Nanobody swaps against an Hpt domain-containing protein

The target was an Hpt domain-containing protein from Eubacteriales, and the sequence used may be just one domain of it. The site was a mostly helical surface that mixed hydrophobic side chains with charged ones.

Target sequence: MEFKEVIGHINLDENAVLERFSGNRALMERFIRKFPEDKTYMELCAAVDANDAEEILRAAHTLKGVTANLGLQMLYADCSKMVEDLRADRDQAVQENFARISKEYQSVVGWLSRLG

Starting nanobody, 117 residues: QVQLVESGGGLVQSGDSLRLSCTASGRLSDMAYVGWYRQAPGKRRELVADIFVGFSPDYADSVKGRFTISRDNTKDTVYLQMNSLKPEDTAVYYCNAINTPEKKSYWGKGTQVTVSS

In silico complex, binder last:
């Protein structure tokens, strides 16, 4: 699948992200393609499995930053909610927040895997 | 406005090591992207190694296993450890950093590395 077609399915605003990369299209595309290789999601998964709130917060905050930089708006919003709830000591929301993050992550990675 | 200053270049012999430093005048932690590039005379500038926040470092095939990029946000400095240097590594080495929220790309003026046989 072509790059433009794939990113249309993940609701990525290509022009806005290109501006964040100071007009460097090759760099932007390289890191969007690399997103499935990002280890932070797996770190988040492990932290949730361990019920380690401090590590969940660290990993979610890192993933929030990565998704912001790459223009992954829905995943960014889901990560932001996780971070907000943990900082407010709403640890009971972790499983619900993680389910949303996991679902959106798998959708994004699924689409990105179809790049040539 | 951030300035990047490279240091650590010089003249060395094949097989030697060098460590390049790139010091930012502002907070390096604000930079989602840092990278080292190099340009040999008569050639296009090429990527050597880079780091994007959240990702493992990337390396050009020609330097994998010999060079290591790292960043130290407490010193606002990016490093390039260059081991087993070869004459083909001779180039001016440039530091690049991108602040994605500000949409700004910064480049240093470069540091010369010369590797003799």
């Amino acid at each position: 699948m072509e790059f433009k077609e794939v990113i249309g399915h993940i609701n990525l605003d290509e022009n806005a992200v290109l501006e964040r990369f100071s007009g460097n299209r090759a760099l932007m595309e390289r890191f969007i393609r690399k997103f499935p290789e990002d280890k932070t999601y797996m770190e988040l998964c492990a932290a949730v499995d361990a019920n380690d709130a401090e590590e969940i917060l660290r990993a979610a905050h890192t993933l929030k930053g990565v998704t912001a930089n790459l223009g992954l708006q829905m995943l960014y919003a889901d990560c932001s909610k996780m971070v907000e709830d943990l900082r407010a000591d709403r640890d009971q929301a972790v499983q619900e927040n993680f389910a949303r993050i996991s679902k959106e992550y798998q959708s994004v990675v699924g689409w990105l895997s179809r790049l040539g | 406005q951030v300035q990047l200053v490279e240091s650590g270049g010089g003249l060395v012999q094949s097989g030697d090591s060098l460590r390049l430093s790139c010091t930012a005048s502002g907070r390096l932690s604000d930079m989602a992207y840092v990278g080292w590039y190099r340009q040999a005379p008569g050639k296009r500038r090429e990527l050597v190694a880079d780091i994007f926040v959240g990702f493992s470092p990337d390396y050009a095939d020609s330097v994998k296993g010999r060079f290591t990029i790292s960043r130290d946000n407490t010193k606002d400095t990016v490093y390039l450890q260059m081991n087993s240097l070869k004459p083909e590594d001779t180039a001016v080495y440039y530091c690049n950093a991108i602040n994605t929220p500000e949409k700004k790309s910064y480049w240093g003026k470069g540091t010369q590395v010369t590797v003799s046989s």

All structures and binding effects here were computed rather than measured, and they may be mistaken. Numbering is sequential along each chain and follows no antibody scheme.

At the start, binder Y33 in CDR1 and F52 and F55 in CDR2 covered a hydrophobic patch around target F31. Binder D50 and D58 paired with target R30, D58 also with target K34, and CDR3 reached target E19, R20 and N69. Each design was built on, and compared with, the best one so far, called the working design.

With P101->D in CDR3, binding to the target was predicted to be better. Proline had only grazed target R20, whereas aspartate formed a salt bridge with it, and that charge pairing probably explained the gain. This became the working design.

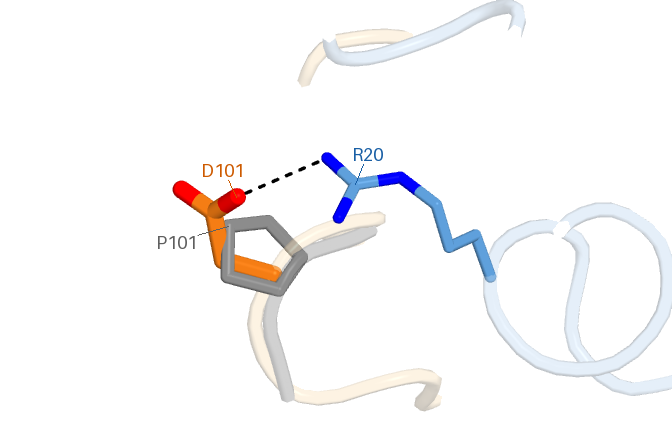
P101->D beside target R20, with the old side chain gray, the new one orange and target residues blue. Throughout, dashed lines are the polar contacts of just the one model drawn; only those that persist from model to model count as bonds in the text.

S105->Y in CDR3 came out as a heavy loser for predicted binding. Serine had hardly reached target S22, while tyrosine lay against it and hydrogen-bonded to target N24. However, binder K103 lost its packing against target R20, suggesting that the ring disturbed the loop. S105 stayed.

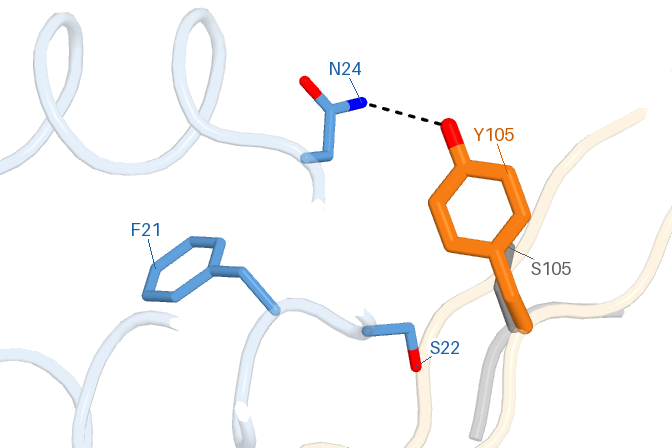
S105->Y with target F21, S22 and N24.

K104->L in CDR3 was assessed, and the binder was predicted to perform like the working design. Both side chains merely brushed target S22, and a new backbone hydrogen bond from binder K103 to that serine brought no evident benefit. The swap was not kept.

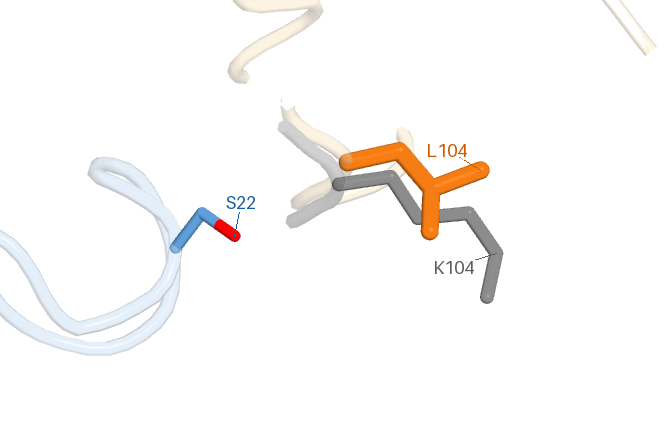
K104->L with target S22.

If M31->F/G54->N/K104->V were made, the prediction ran, binding would probably be improved. In CDR2, glycine had made only glancing contact, whereas asparagine hydrogen-bonded to target D38 and T40 and rested against target T62. Binder S56 also gained a backbone hydrogen bond to target K34. Before and after, binder position 31 in CDR1 had no lasting contact and position 104 only skimmed target S22. The asparagine was thus the likeliest contributor, though no design isolated it. All three swaps were carried forward.

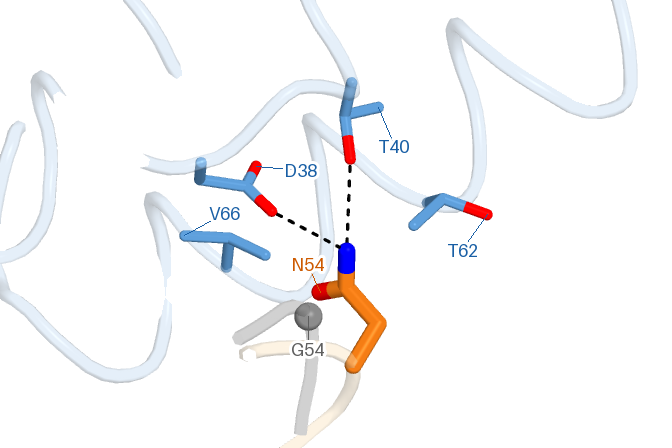
G54->N with target D38, T40, T62 and V66.

With T100->M in CDR3, binding was expected to be comparable. Threonine had leaned on target R20 and hydrogen-bonded to target N69. Methionine gave up that bond but lay against target R20, F21 and N69, and binder S105 gained a backbone hydrogen bond to target S22. The gains and the loss may have cancelled out, and T100 was retained.

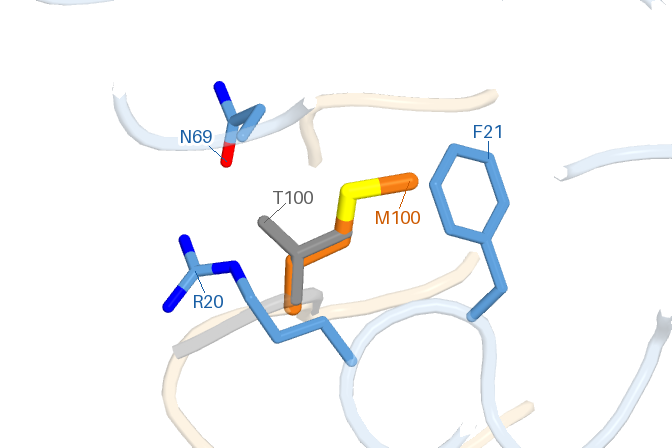
T100->M with target R20, F21 and N69.

The predictions made F52->V in CDR2 a loser by a wide margin. Phenylalanine had nestled among target F21, F31, N69 and L70, and with valine the complex could not be modelled reliably. Valine was presumably too short to fill the ring's place, so the swap was dropped.

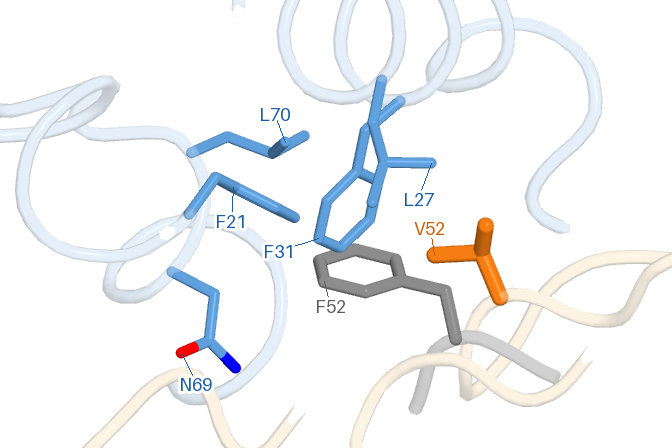
F52->V with target F21, L27, F31, N69 and L70.

On assessment of F55->N in CDR2, the binder was predicted to fall far short of the working design. The ring had contacted target F31, K34, F35, D38 and V66, and without it no dependable binding position emerged. A small polar amide was probably a poor match for that largely hydrophobic surface. F55 stayed.

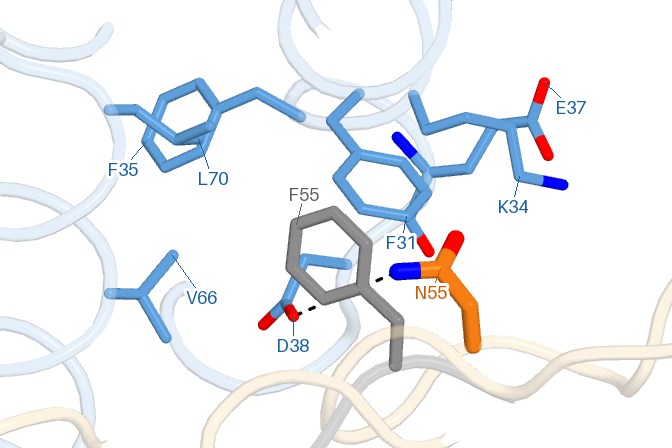
F55->N with target residues including F31, K34, F35, D38 and V66.

Under Y33->V/D50->Y/D101->I, one swap in each CDR, modelled binding was severely compromised. The design removed the tyrosine lying on target L27 and F31, along with the acids paired with target R30 and R20. The nanobody could no longer be placed with confidence, and the damage could not be assigned to any one swap. None was kept.

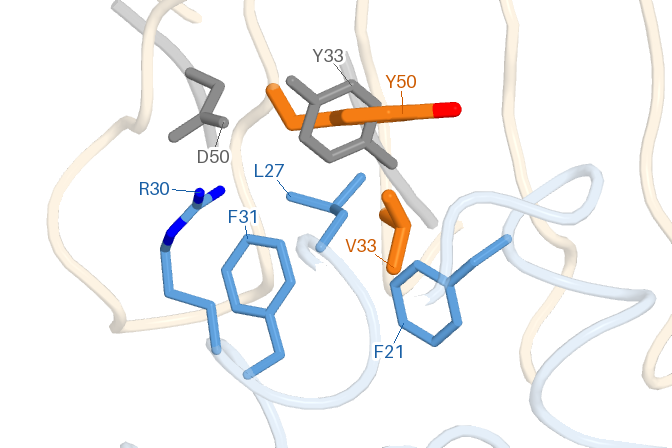
Y33->V/D50->Y with target F21, L27, F31 and R30.

With T100->I, binding was predicted to be much poorer. Like methionine, isoleucine touched target R20, F21 and N69 without threonine's hydrogen bond, so losing that bond could hardly be the whole explanation. This time binder N54 also lost its hydrogen bonds to target D38 and T40, and binder I98 came off target F21. Perhaps the stiffer bulk of isoleucine shifted the nanobody where flexible methionine could adapt. T100 stayed.

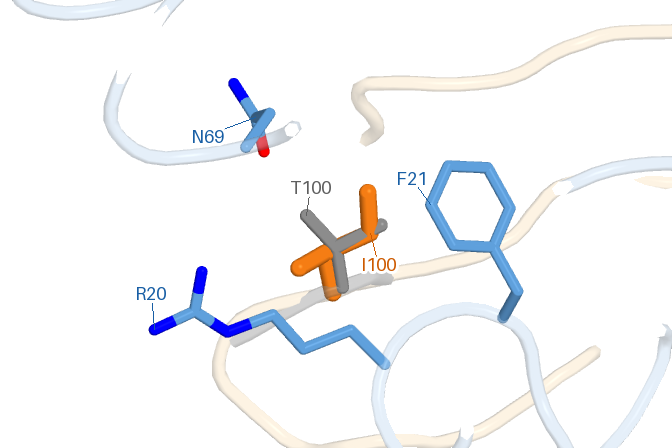
T100->I with target R20, F21 and N69.

D58->A in CDR2 counted as a loser for computed binding. Aspartate had formed salt bridges with target R30 and K34, whereas alanine scarcely reached the arginine. The backbone hydrogen bond from binder S56 to target K34 also went. These basic residues appeared to need an acidic partner, and D58 was retained.

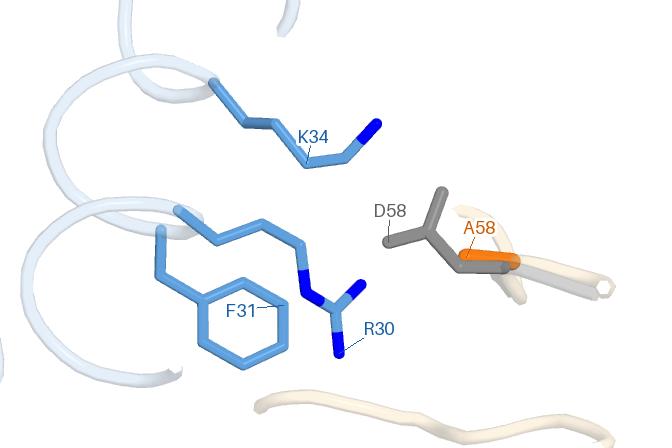
D58->A with target R30, F31 and K34.

When I98->V in CDR3 was assessed, the binder greatly underperformed the working design in the predictions. Isoleucine had pressed on target F21, while valine, one carbon smaller, only grazed it and its neighbors. Binder K103 and V104 gained backbone hydrogen bonds to target S22 and binder V53 met target N69, but binder S56 lost its bond to target K34. The rearrangement apparently could not replace the hydrophobic contact, and I98 stayed.

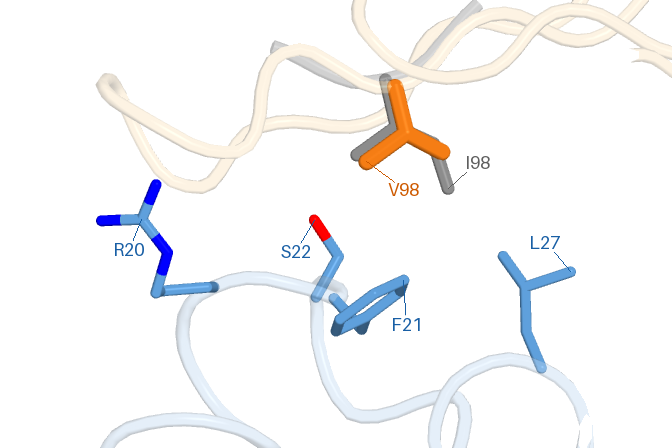
I98->V with target R20, F21, S22 and L27.

If D50->E/F52->L/S56->Q were made in CDR2, binding would be expected to suffer badly. Glutamate kept the salt bridge to target R30 and added contact with target F31. Leucine still met target F21 and F31 but no longer N69 or L70, and glutamine lost serine's backbone bond to target K34. Binder N54 also lost its hydrogen bonds, and binder F55 its contact with target D38. The loop seemed to have loosened, though no single swap could be blamed. All were discarded.

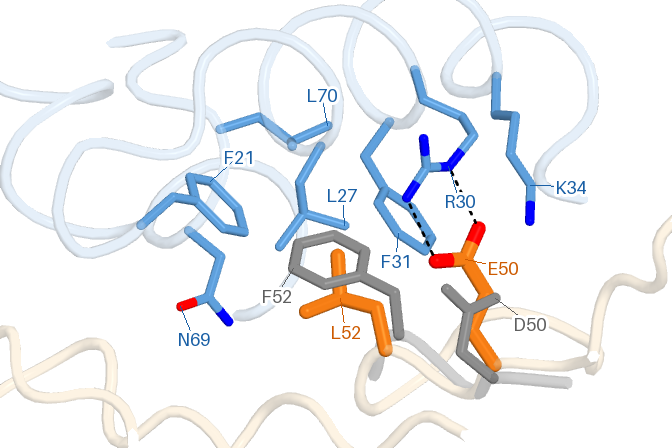
D50->E/F52->L with target residues including F21, R30, F31, N69 and L70.

With N99->T in CDR3, computed binding was far poorer. Asparagine had only brushed target R20, yet threonine left no trustworthy model of the complex. The contacts did not explain this, although an effect on loop shape was possible. N99 stayed.

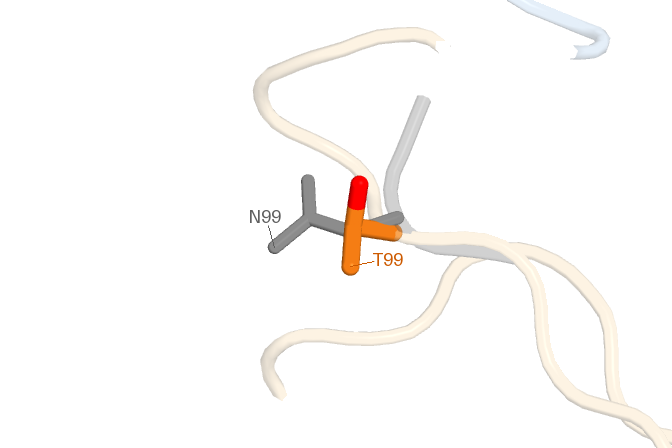
N99->T laid onto the working design's pose, with no target residue near enough to draw.

N54->Q in CDR2 came out as a winner for predicted binding. Glutamine kept the hydrogen bonds to target D38 and T40 and the contact with target T62, while adding packing against target D38 and V66. Binder V53 also settled against target V66. The extra methylene probably allowed a snugger fit with the same amide chemistry. This became the working design.

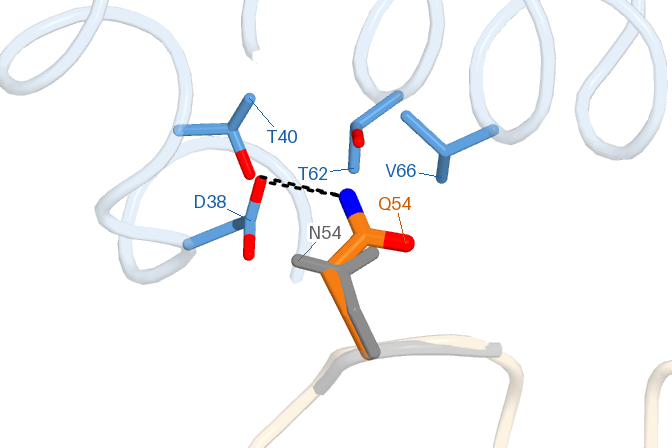
N54->Q with target D38, T40, T62 and V66.

D58->R was assessed, and the binder was expected to trail the working design by a long way. The swap put a positive charge where aspartate had paired with target R30 and K34, and no reliable complex emerged. Repulsion, perhaps with crowding, would explain why it fared worse than alanine. D58 stayed.

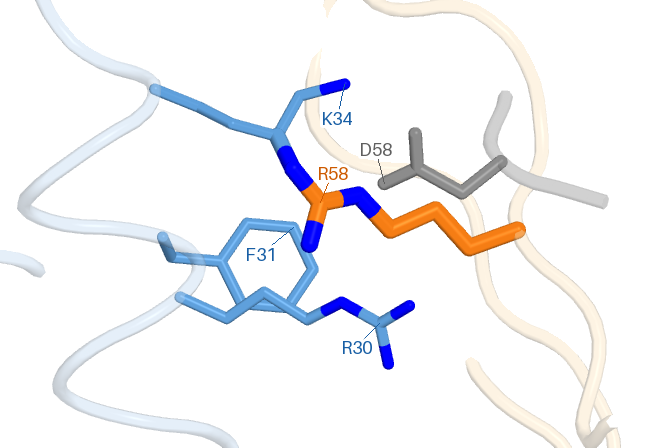
D58->R with target R30, F31 and K34.

Under F52->M/Q54->K/T100->S, binding was predicted to be greatly compromised. The swaps replaced the ring on the hydrophobic patch, the amide bonded to target D38 and T40, and the threonine beside target R20 and N69. The nanobody's placement became uncertain, and the three effects could not be separated. None was carried forward.

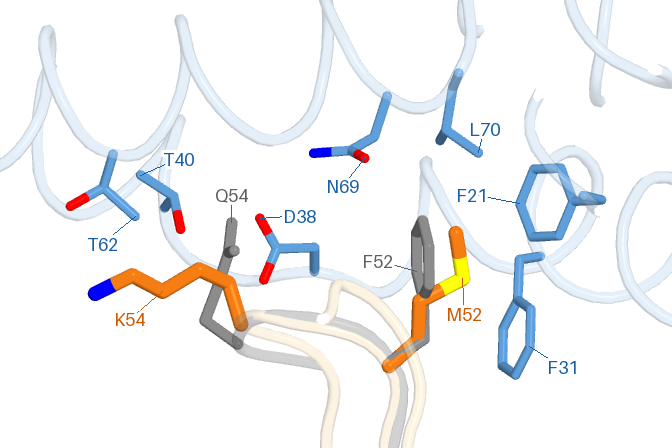
F52->M/Q54->K laid onto the working design's pose, with target F21, F31, D38, T40, T62, N69 and L70.

With K103->F in CDR3, modelled binding was much poorer. Phenylalanine lay against target E19 and R20 as lysine had, but could not form the salt bridge to the glutamate. Binder Q54 also lost packing against target D38 and V66, as did binder I98 against target F21. The charge pair may have helped seat the whole nanobody, and K103 was retained.

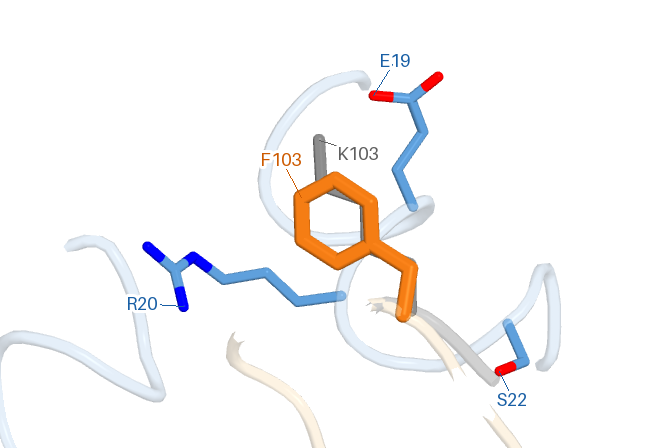
K103->F with target E19, R20 and S22.

The best design overall carried M31->F/G54->Q/P101->D/K104->V. It was predicted to bind far better than the start, and its interface was modelled with confidence.

Final sequence: QVQLVESGGGLVQSGDSLRLSCTASGRLSDFAYVGWYRQAPGKRRELVADIFVQFSPDYADSVKGRFTISRDNTKDTVYLQMNSLKPEDTAVYYCNAINTDEKVSYWGKGTQVTVSS

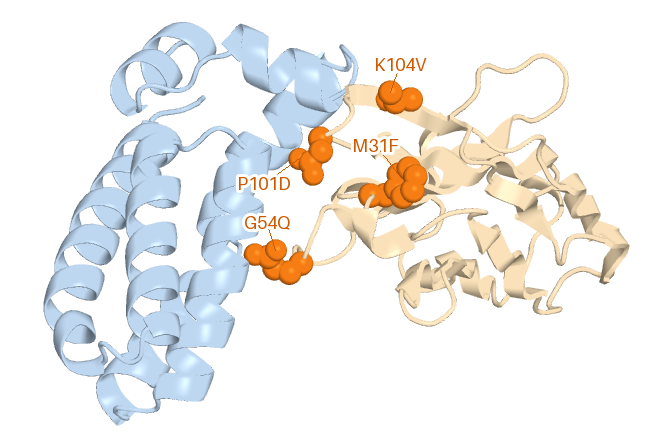
The final complex, with the target pale blue, the binder pale orange and side chains changed from the start as orange spheres.

Taken together, the predictions favored aromatic rings at binder positions 52 and 55 and isoleucine at 98, which with binder Y33 covered the hydrophobic patch around target F21, F31 and V66. Around that core they favored complementary charges: binder D58 for target R30 and K34, binder D101 for target R20, and binder K103 for target E19. Binder D50 also paired with target R30, though like binder Y33 it was never swapped alone. An amide suited binder position 54, facing target D38 and T40, with glutamine ahead of asparagine, and position 100 accepted threonine or methionine. The changes to avoid in the binder, on these predictions, were shrinking the hydrophobic core residues, removing or reversing the paired charges, and placing threonine at 99, isoleucine at 100 or tyrosine at 105.